# Nanobody recognition of a mixed surface on an AraC family regulator

The site on this AraC family transcriptional regulator poses a problem of mixed chemistry. Its helices display leucine, alanine and proline among arginines and acidic residues, and a patch of strands and loops lies alongside. A binder has to cover nonpolar surface while accommodating charged groups that are costly to remove from water.

Target sequence: MVRNVRAAEFETVPRAVVAVGNDYSAGFEVAPHKHRRGQLLYATCGVMLVGTAAGTWLVPPDQAVWIPPWTVHSMRSTGARLGTRNLFIEPGAIDGLPEDCRVVRITPLMRALVLEAVDLPLEYEADGRGGLIMNLLLHELRSLPVQPMNLPMPASGLLADLCHEFALAPDPHATIDDWCGRLAMSRRSFTRAFRTETGLSFAQWRQRACLFAAMPRLGRGEAVTSVALDLGYDSVAAFTTMFRRLLGDAPSRYFRQVADGHWPAAQA

Starting nanobody (VHH) sequence: QLQLVESGGGLVQAGGSMRLSCAASRNVFLATMGWHRQAPGKQRELVAKIFEGDTNYADSVKGRFTISRDNTKNTVYLQMNSLKVEDTAVYYCAAEANFGPRPYWGQGTQVTVSS

Modelled complex:
């Protein structure tokens, strides 16, 4: 089993795919870096935040983030122990891999393939069982369902500055009119620009910012009531409704599944 | 708007101790909080940072300075022990998101260490 190794240590492995596992203590951080191989970063336990210049991705245990070749990225655990399984894929190993970062849902087949792949030798038998596993894994990767759970950031300018400021101290009651005033924009121009720059409405983006702010505190076991109040929600019910809409379960059930490693089957 | 307000600075004799505080006007999430300092005629430099209990220090202050955070008070502290004359600087609180365009800065507090 290959464990606790970094991308630089296997750049010369003469195989299209390198599969490695890592186990991290609570509070672990990987500083911004890049490498030649594209990366599928999959959490087997814990929740991680993965960052690039384009935004932040929330990666819970039933999901993974695809990071294209040569993309600068960072990773942080959400205050809990984090287990990862990584695929490092040569550029051009298969056609049709995404050119941008995205979060994907790990299917039961892909999970089985990834877990098997990390137990293979680095120089697996290309014409044998190992080669077949890696080839099927590459084909499966191209078709994984996309999960649009990120907090996108505008590239530059005053809008980007406001988005970064907001993400540091989000407010679920922030209004378009306030932002229009700060940006000296009409409501119509703001709505168009915001969707163009982020791909989301302001309300959708605001909810994700609040969700992402809550995740580290919830992940280390803080009470939902305390986190919701500190974010500025009028009630726990309002916070729970937002959380369930975005992540599919109430906070307590969601983090119980994260801790237990048991995910609901059957989400299309 | 987010505001960071430093306090606790002043004059202290070499070998003494001082604690700086940085109060945030709103709850700060998903941020690396830090202390930087700028001595006269020098560039601002990182002193200490904290994210989720994970701390990092400049080599010049390791073992003497301790950063800590109290989320219930939205406050970050810098405990400075065994102060030296070369620690004299304006100390700034900062909040940073990964890949943000710039840190969000406080106004700074003066620390002067006399011999």
């Amino acid at each position: 089993m290959v464990r606790n190794v970094r991308a630089a240590e296997f750049e010369t492995v003469p195989r299209a795919v390198v599969a490695v596992g890592n186990d991290y203590s609570a509070g672990f951080e990987v500083a911004p870096h890049k490498h030649r191989r594209g990366q599928l970063l999959y959490a087997t336990c814990g929740v991680m935040l993965v960052g690039t210049a384009a935004g932040t991705w929330l990666v819970p245990p039933d999901q993974a983030v695809w990071i294209p070749p040569w993309t600068v990225h960072s990773m942080r655990s959400t205050g809990a122990r984090l287990g990862t399984r990584n695929l490092f894929i040569e550029p051009g190993a298969i056609d049709g891999l995404p050119e941008d970062c995205r979060v994907v849902r790990i299917t039961p087949l892909m999970r089985a393939l990834v877990l098997e792949a990390v137990d293979l030798p680095l120089e697996y038998e290309a014409d044998g069982r190992g080669g077949l596993i890696m080839n099927l894994l590459l084909h499966e990767l191209r078709s994984l369902p996309v999960q649009p759970m990120n907090l996108p950031m505008p590239a530059s300018g005053l809008l980007a500055d406001l988005c970064h400021e907001f993400a540091l101290a989000p407010d679920p009651h922030a209004t378009i009119d306030d932002w229009c005033g700060r940006l000296a924009m009409s409501r119509r121009s703001f709505t168009r620009a915001f969707r163009t720059e982020t791909g989301l409405s302001f309300a959708q983006w605001r909810q994700r910012a609040c969700l992402f702010a809550a995740m580290p505190r919830l992940g280390r076991g803080e009470a939902v009531t305390s986190v919701a109040l500190d974010l500025g929600y009028d009630s726990v019910a309002a916070f729970t409704t937002m959380f369930r809409r975005l992540l599919g379960d109430a906070p307590s059930r969601y983090f119980r599944q994260v801790a237990d490693g048991h995910w609901p089957a059957a989400q299309a | 708007q987010l505001q960071l307000v430093e306090s606790g600075g002043g004059l202290v004799q070499a070998g003494g101790s001082m604690r700086l505080s940085c109060a945030a006007s709103r709850n700060v999430f998903l941020a690396t909080m830090g202390w930087h300092r700028q001595a006269p005629g020098k560039q601002r430099e990182l002193v200490a940072k904290i994210f989720e209990g994970d701390t990092n220090y400049a080599d010049s202050v390791k073992g003497r300075f301790t950063i800590s955070r109290d989320n219930t008070k939205n406050t970050v502290y810098l405990q400075m022990n065994s102060l030296k004359v070369e620690d004299t600087a304006v100390y700034y609180c900062a909040a940073e998101a990964n890949f943000g365009p710039r840190p969000y800065w406080g106004q700074g507090t003066q620390v002067t260490v006399s011999s």

All structures and outcomes described here come from computation, and none from experiment. Residues are numbered sequentially along each chain, without an antibody numbering scheme. Each trial makes one or more replacements in the baseline, the best design up to that point, and is judged against it.

## Contacts around the strands and the Asp161 to Leu168 helix

The first trial is F51V in CDR2, where the binder's Phe51 rests against the target's Arg76. Its predicted effect, relative to the baseline, is to reduce binding. The variant has no reliably modelled bound arrangement. A plausible reason is that the short, branched valine cannot offer the broad face that an aromatic ring presents to arginine.

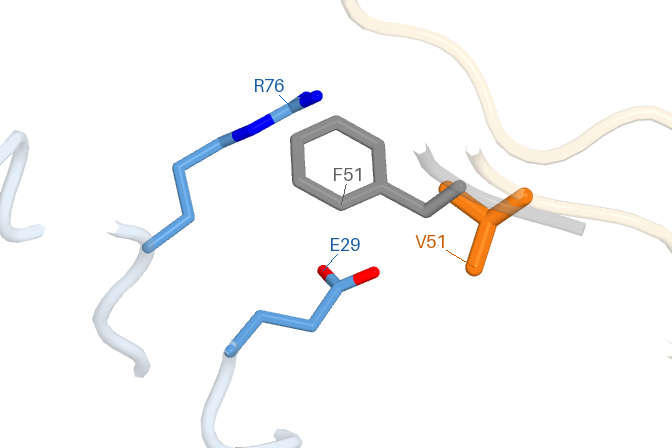
The F51V site near target Glu29 and Arg76, with the old side chain in gray, the new one in orange and target residues in blue. Throughout, dashed lines are the polar contacts of just the one model drawn; the text follows the consensus of the predictions, so the two can differ.

R102N replaces a CDR3 arginine that forms a salt bridge with the target's Asp161. Against the baseline, this variant is expected to be the weaker binder. Its placement is uncertain, but asparagine has neither the charge nor the reach of arginine, so the loss of the ion pair is a likely cause.

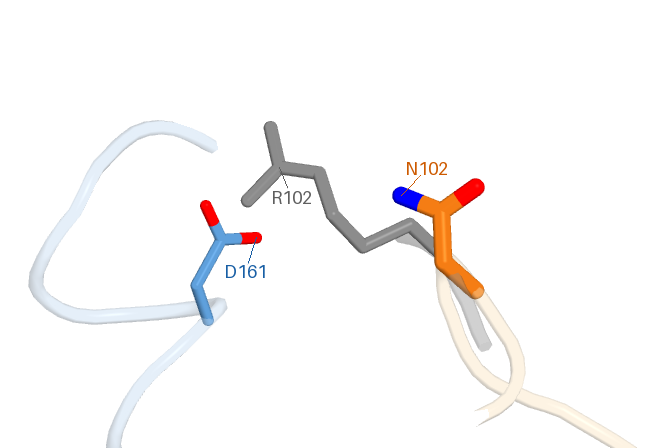
The R102N replacement beside target Asp161.

V28N alters a CDR1 valine that only grazes the target's Leu168. Here, predicted binding gets worse. No dependable geometry emerges for the asparagine, and so faint an original contact does not explain the result.

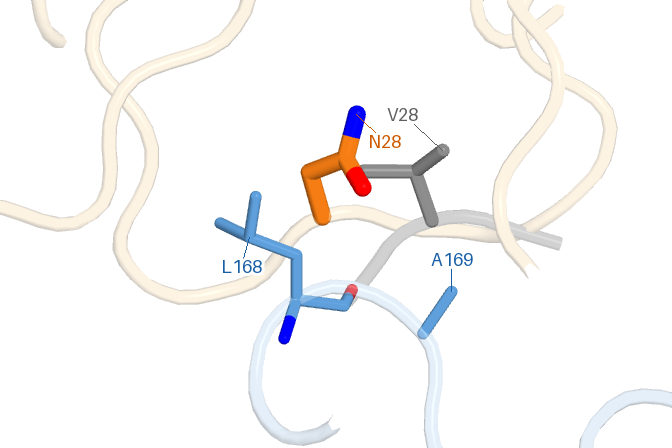
The V28N replacement with target Leu168 and Ala169.

Consider F99W. The binder's Phe99, in CDR3, nestles among the target's Pro32, Gly51, Thr52, Ala53, Val72, His73 and Ser74. With the replacement, computed affinity is lower than that of the baseline. The new ring cannot be placed with confidence. Presumably a niche that closely surrounds a phenyl group has trouble accepting the larger indole.

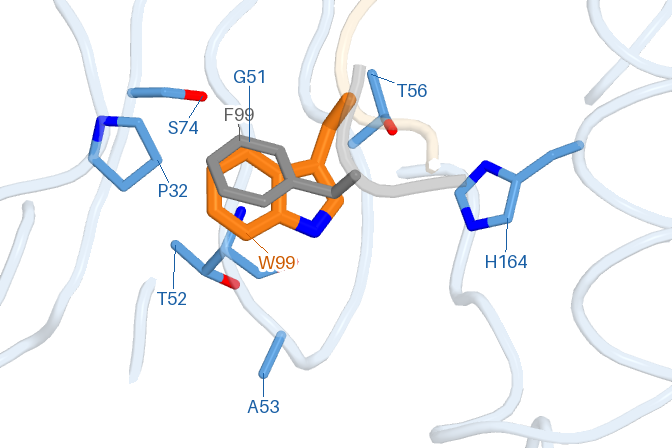
The F99W replacement among target Pro32, Gly51, Thr52, Ala53 and Ser74.

A97V enlarges a CDR3 alanine in marginal contact with the target's Leu168. In predicted binding, the variant is inferior to the baseline. Its contacts are unresolved, though branching so near the backbone may disturb the loop that presents the binder's Phe99.

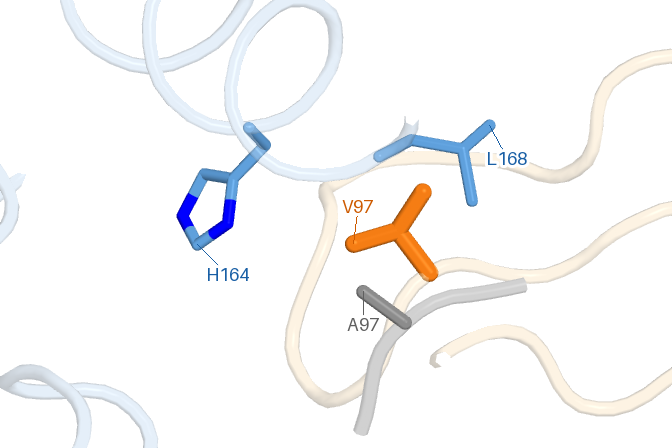
The A97V replacement near target His164 and Leu168.

N98S shortens the next CDR3 residue, an asparagine that hydrogen bonds to the target's Ser74. The computed effect is to reduce binding relative to the baseline. No trustworthy complex results. Serine can also form hydrogen bonds, but its hydroxyl may fall short of the partner that asparagine reaches.

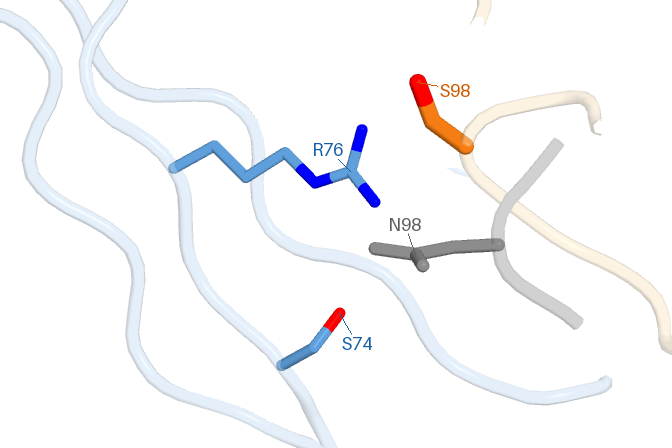
The N98S variant laid onto the earlier design's pose, with target Ser74 and Arg76.

A31M puts a long, flexible side chain in place of a CDR1 alanine that brushes the target's Leu168. The prediction makes this variant a weaker binder than the baseline. Where the methionine would lie is unclear, and there may simply be too little room for it.

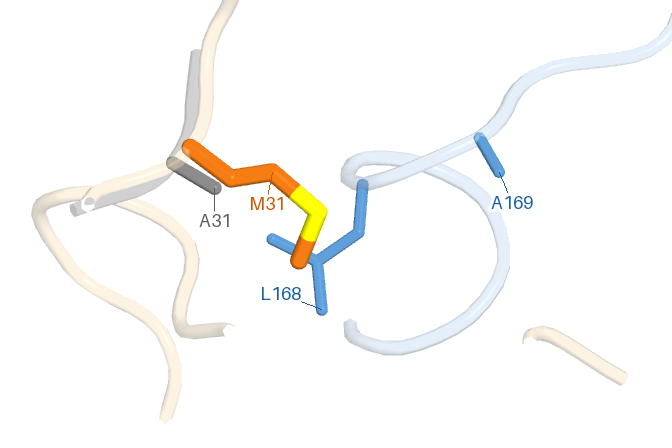
The A31M variant superimposed on the earlier design's pose, with target Leu168 and Ala169.

N98E exchanges the binder's Asn98, the hydrogen bond partner of the target's Ser74, for a longer, acidic residue. With this replacement, modelled binding gets much better, and the variant becomes the baseline. Glu98 keeps the bond to Ser74 and also lies against the target's Pro32. Taken with the serine result, this suggests that reach matters here. The target's nearby Arg76 might also favor a negative charge, although no salt bridge to it is seen.

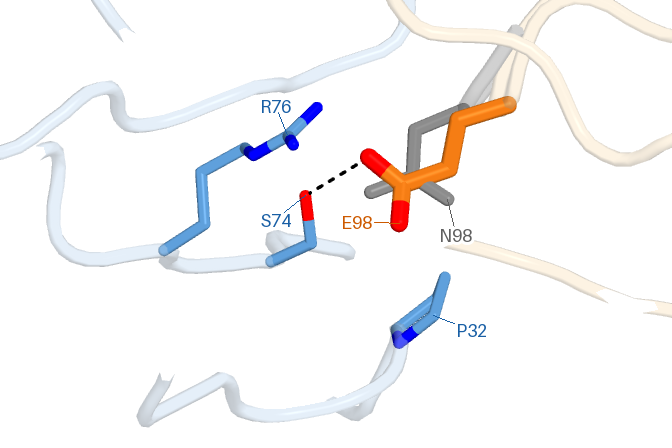
The N98E replacement with target Pro32, Ser74 and Arg76.

## CDR1 and the helical patch around Ala213

L30F changes a CDR1 leucine that, in the baseline carrying N98E, touches the target's Arg76, Ala213 and Pro216. Relative to that baseline, predicted affinity is lowered. The phenylalanine stays in touch with Arg76 and Pro216 and meets the target's Leu49, but it loses Ala213. With the rest of the loop unchanged, the ring apparently fits this spot less well than leucine does.

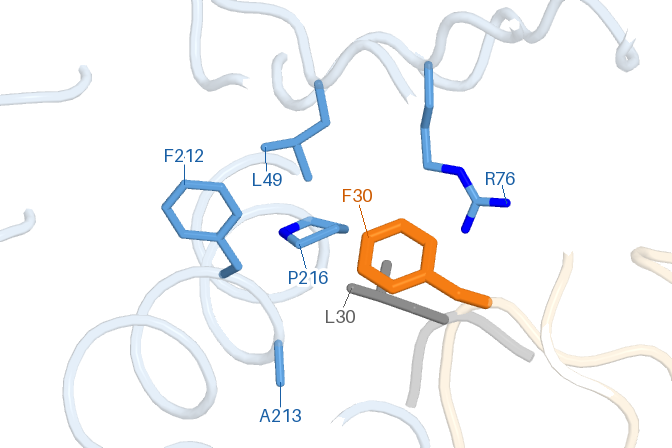
The L30F replacement among target Leu49, Arg76, Phe212, Ala213 and Pro216.

F29A removes the ring of the binder's Phe29. This residue lies against the target's Pro170, Ala213, Arg217, Asp230 and Leu231, and its backbone hydrogen bonds to that of the target's Leu168. In computed binding, the variant is far inferior to the baseline. It has no well-defined position on the target. A methyl group covers little of what the ring covers, so this replacement by itself probably leaves the patch unfilled.

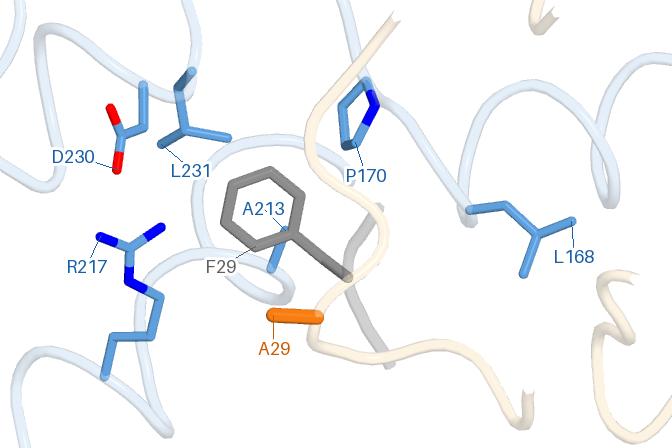
The F29A variant laid onto the earlier design's pose, with target Leu168, Pro170, Ala213, Arg217, Asp230 and Leu231.

F29L+A97M puts leucine in place of that same ring and methionine in place of the binder's Ala97, which in this baseline sits against the target's Leu168. The predicted effect of the pair is to reduce binding sharply. Neither new side chain can be located reliably. Leucine may fill the patch poorly, or methionine may crowd Leu168, but the trial cannot separate the two.

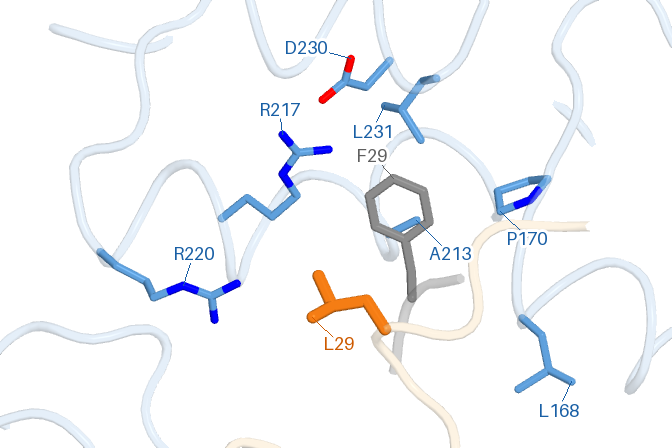
The F29L replacement with target Leu168, Pro170, Ala213, Arg217, Arg220, Asp230 and Leu231.

F29A+L30F changes two CDR1 neighbors together: Phe29, on the patch that includes the target's Ala213, Arg217 and Leu231, and Leu30, against the target's Arg76, Ala213 and Pro216. Compared with the baseline, this variant is expected to be the stronger binder, and both replacements are carried forward with N98E.

Phe30 now takes over much of the former site of Phe29, touching the target's Ala213, Arg217, Asp230 and Leu231 and adding Ala214 and Val227. The binder's Ala29 only skims Arg217. The change spreads to the binder's Arg26, which gives up its hydrogen bonds to the target backbone at Ala169 and Pro170 and its contact with Asp171. It instead forms a salt bridge with the target's Glu165 and comes near the like charge of Arg182. The binder's Leu2 also settles against Glu165.

Each replacement is unfavorable alone, so the gain belongs to the pair. The likely explanation is that shrinking residue 29 vacates the patch and lets the loop shift to deliver a ring from position 30.

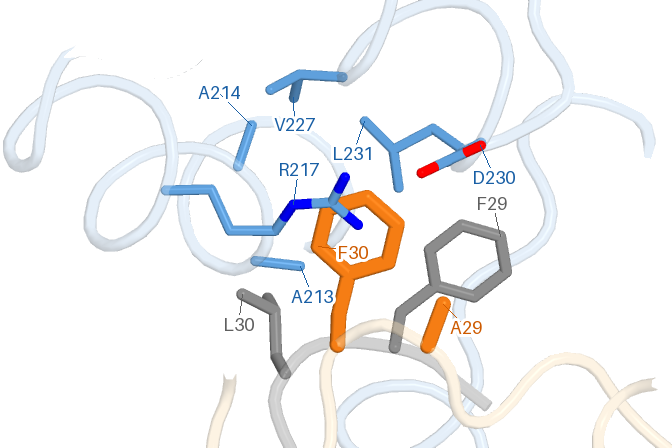
F29A+L30F, with the old binder laid onto the new pose beside target Ala213, Ala214, Arg217, Val227, Asp230 and Leu231.

## The arginines and the margins of the interface

E52I replaces a CDR2 glutamate that lies along the target's Arg217 and Arg220, forming a salt bridge with the former while sitting close to the target's negatively charged Glu222. In this case, predicted binding gets better, and E52I joins the baseline. Ile52 retains contact with both arginines and adds the target's Pro216, while the salt bridge between the binder's Arg26 and the target's Glu165 disappears. Exposed ion pairs often contribute little, because water solvates the separated charges well. Covering proline and the hydrocarbon stems of the arginines, together with relief of the repulsion from Glu222, probably outweighs their loss.

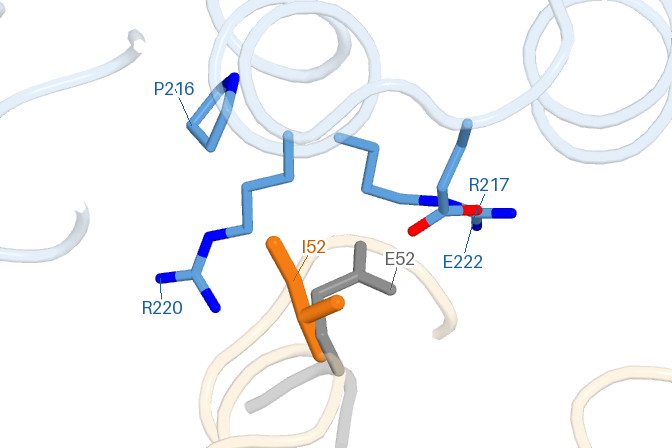
The E52I replacement with target Pro216, Arg217, Arg220 and Glu222.

Consider T32Y, at a CDR1 threonine in slight contact with the target's Arg76. Modelled affinity is lowered relative to the baseline. The tyrosine leans on Arg76 and hydrogen bonds to the target's Glu29, so the contacts do not explain the decline. Accommodating the bulky ring may carry a cost that they do not reveal.

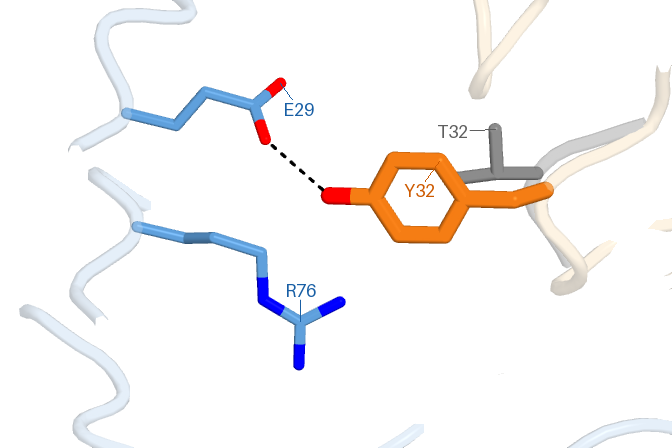
The T32Y replacement beside target Glu29 and Arg76.

A95K introduces lysine at the base of CDR3, where the alanine scarcely reaches the target's Leu168. In predicted binding, this leaves the variant far inferior to the baseline. No convincing bound arrangement is found. A long, charged side chain may be hard to house here without disturbing the loop or the interface.

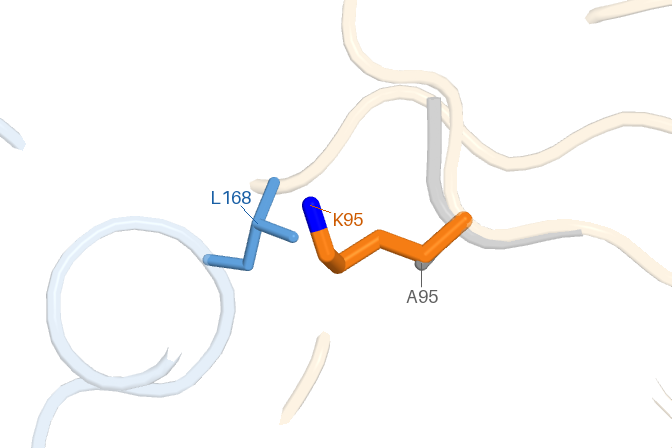
The A95K variant superimposed on the earlier design's pose, with target Leu168.

E96L replaces the adjacent CDR3 glutamate, which also has only a glancing contact with the target's Leu168. The computed effect is to reduce binding greatly from the baseline. Leucine engages Leu168 no more than glutamate does, and the binder's Glu98 loses its contact with the target's Pro32. This suggests that Glu96 helps to shape CDR3, although the contacts alone hardly account for so large a drop.

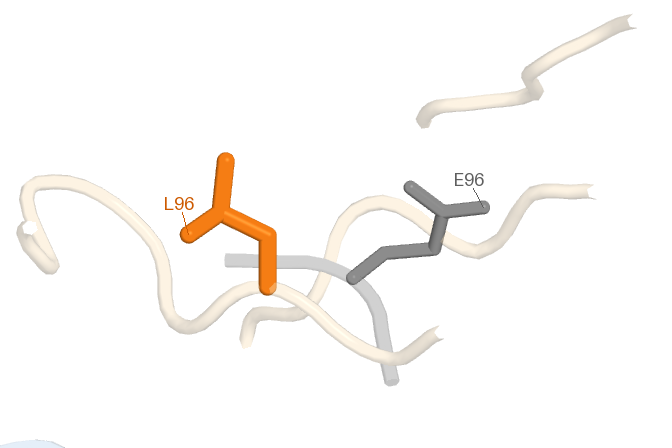
The E96L replacement, with no target residue close enough to be drawn.

## The interface as a whole

The best design of the series carries F29A+L30F+E52I+N98E. It is predicted to bind far better than the starting nanobody, and its interface is modelled with confidence.

Final sequence: QLQLVESGGGLVQAGGSMRLSCAASRNVAFATMGWHRQAPGKQRELVAKIFIGDTNYADSVKGRFTISRDNTKNTVYLQMNSLKVEDTAVYYCAAEAEFGPRPYWGQGTQVTVSS

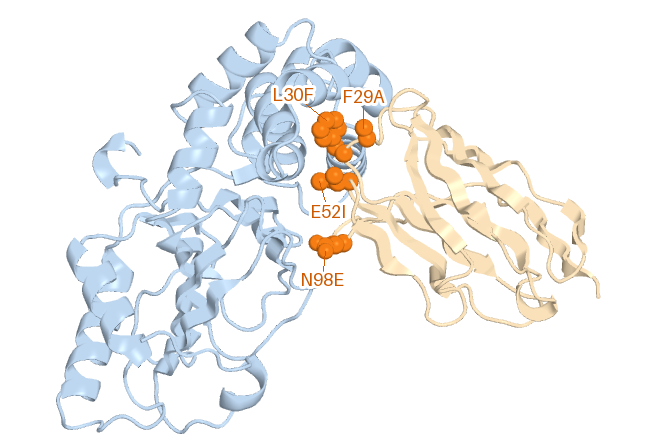
The whole final complex, with the target in pale blue, the binder in pale orange and the side chains that differ from the start as orange spheres.

The predictions favor a binder with two main phenylalanine anchors. Phe99 occupies the target's niche of strands and loops around Pro32 and Ser74, and a CDR1 ring covers the helical patch around the target's Ala213, Arg217 and Leu231. Among the arrangements tried, that ring is best supplied from position 30, with alanine at 29.

Around these anchors, the models prefer glutamate at binder position 98, long enough to reach the target's Ser74 and Pro32. In CDR2 they prefer phenylalanine at 51, against the target's Arg76 and Pro216, and nonpolar isoleucine at 52, even though the target's Arg217 and Arg220 might seem to call for an acid there. The binder's Leu2, Ala31, Pro101 and Tyr104 cover the target helix running from Asp161 to Leu168.

The predictions argue against enlarging the binder's Ala31, Thr32, Ala95, Ala97 or Phe99, shortening residue 51 or 98, or making either half of F29A+L30F alone. They also favor keeping the binder's Val28, Glu96 and Arg102 over the replacements tried, although none is a prominent contact in the final complex. On this target, a residue that makes little contact is not necessarily free to change.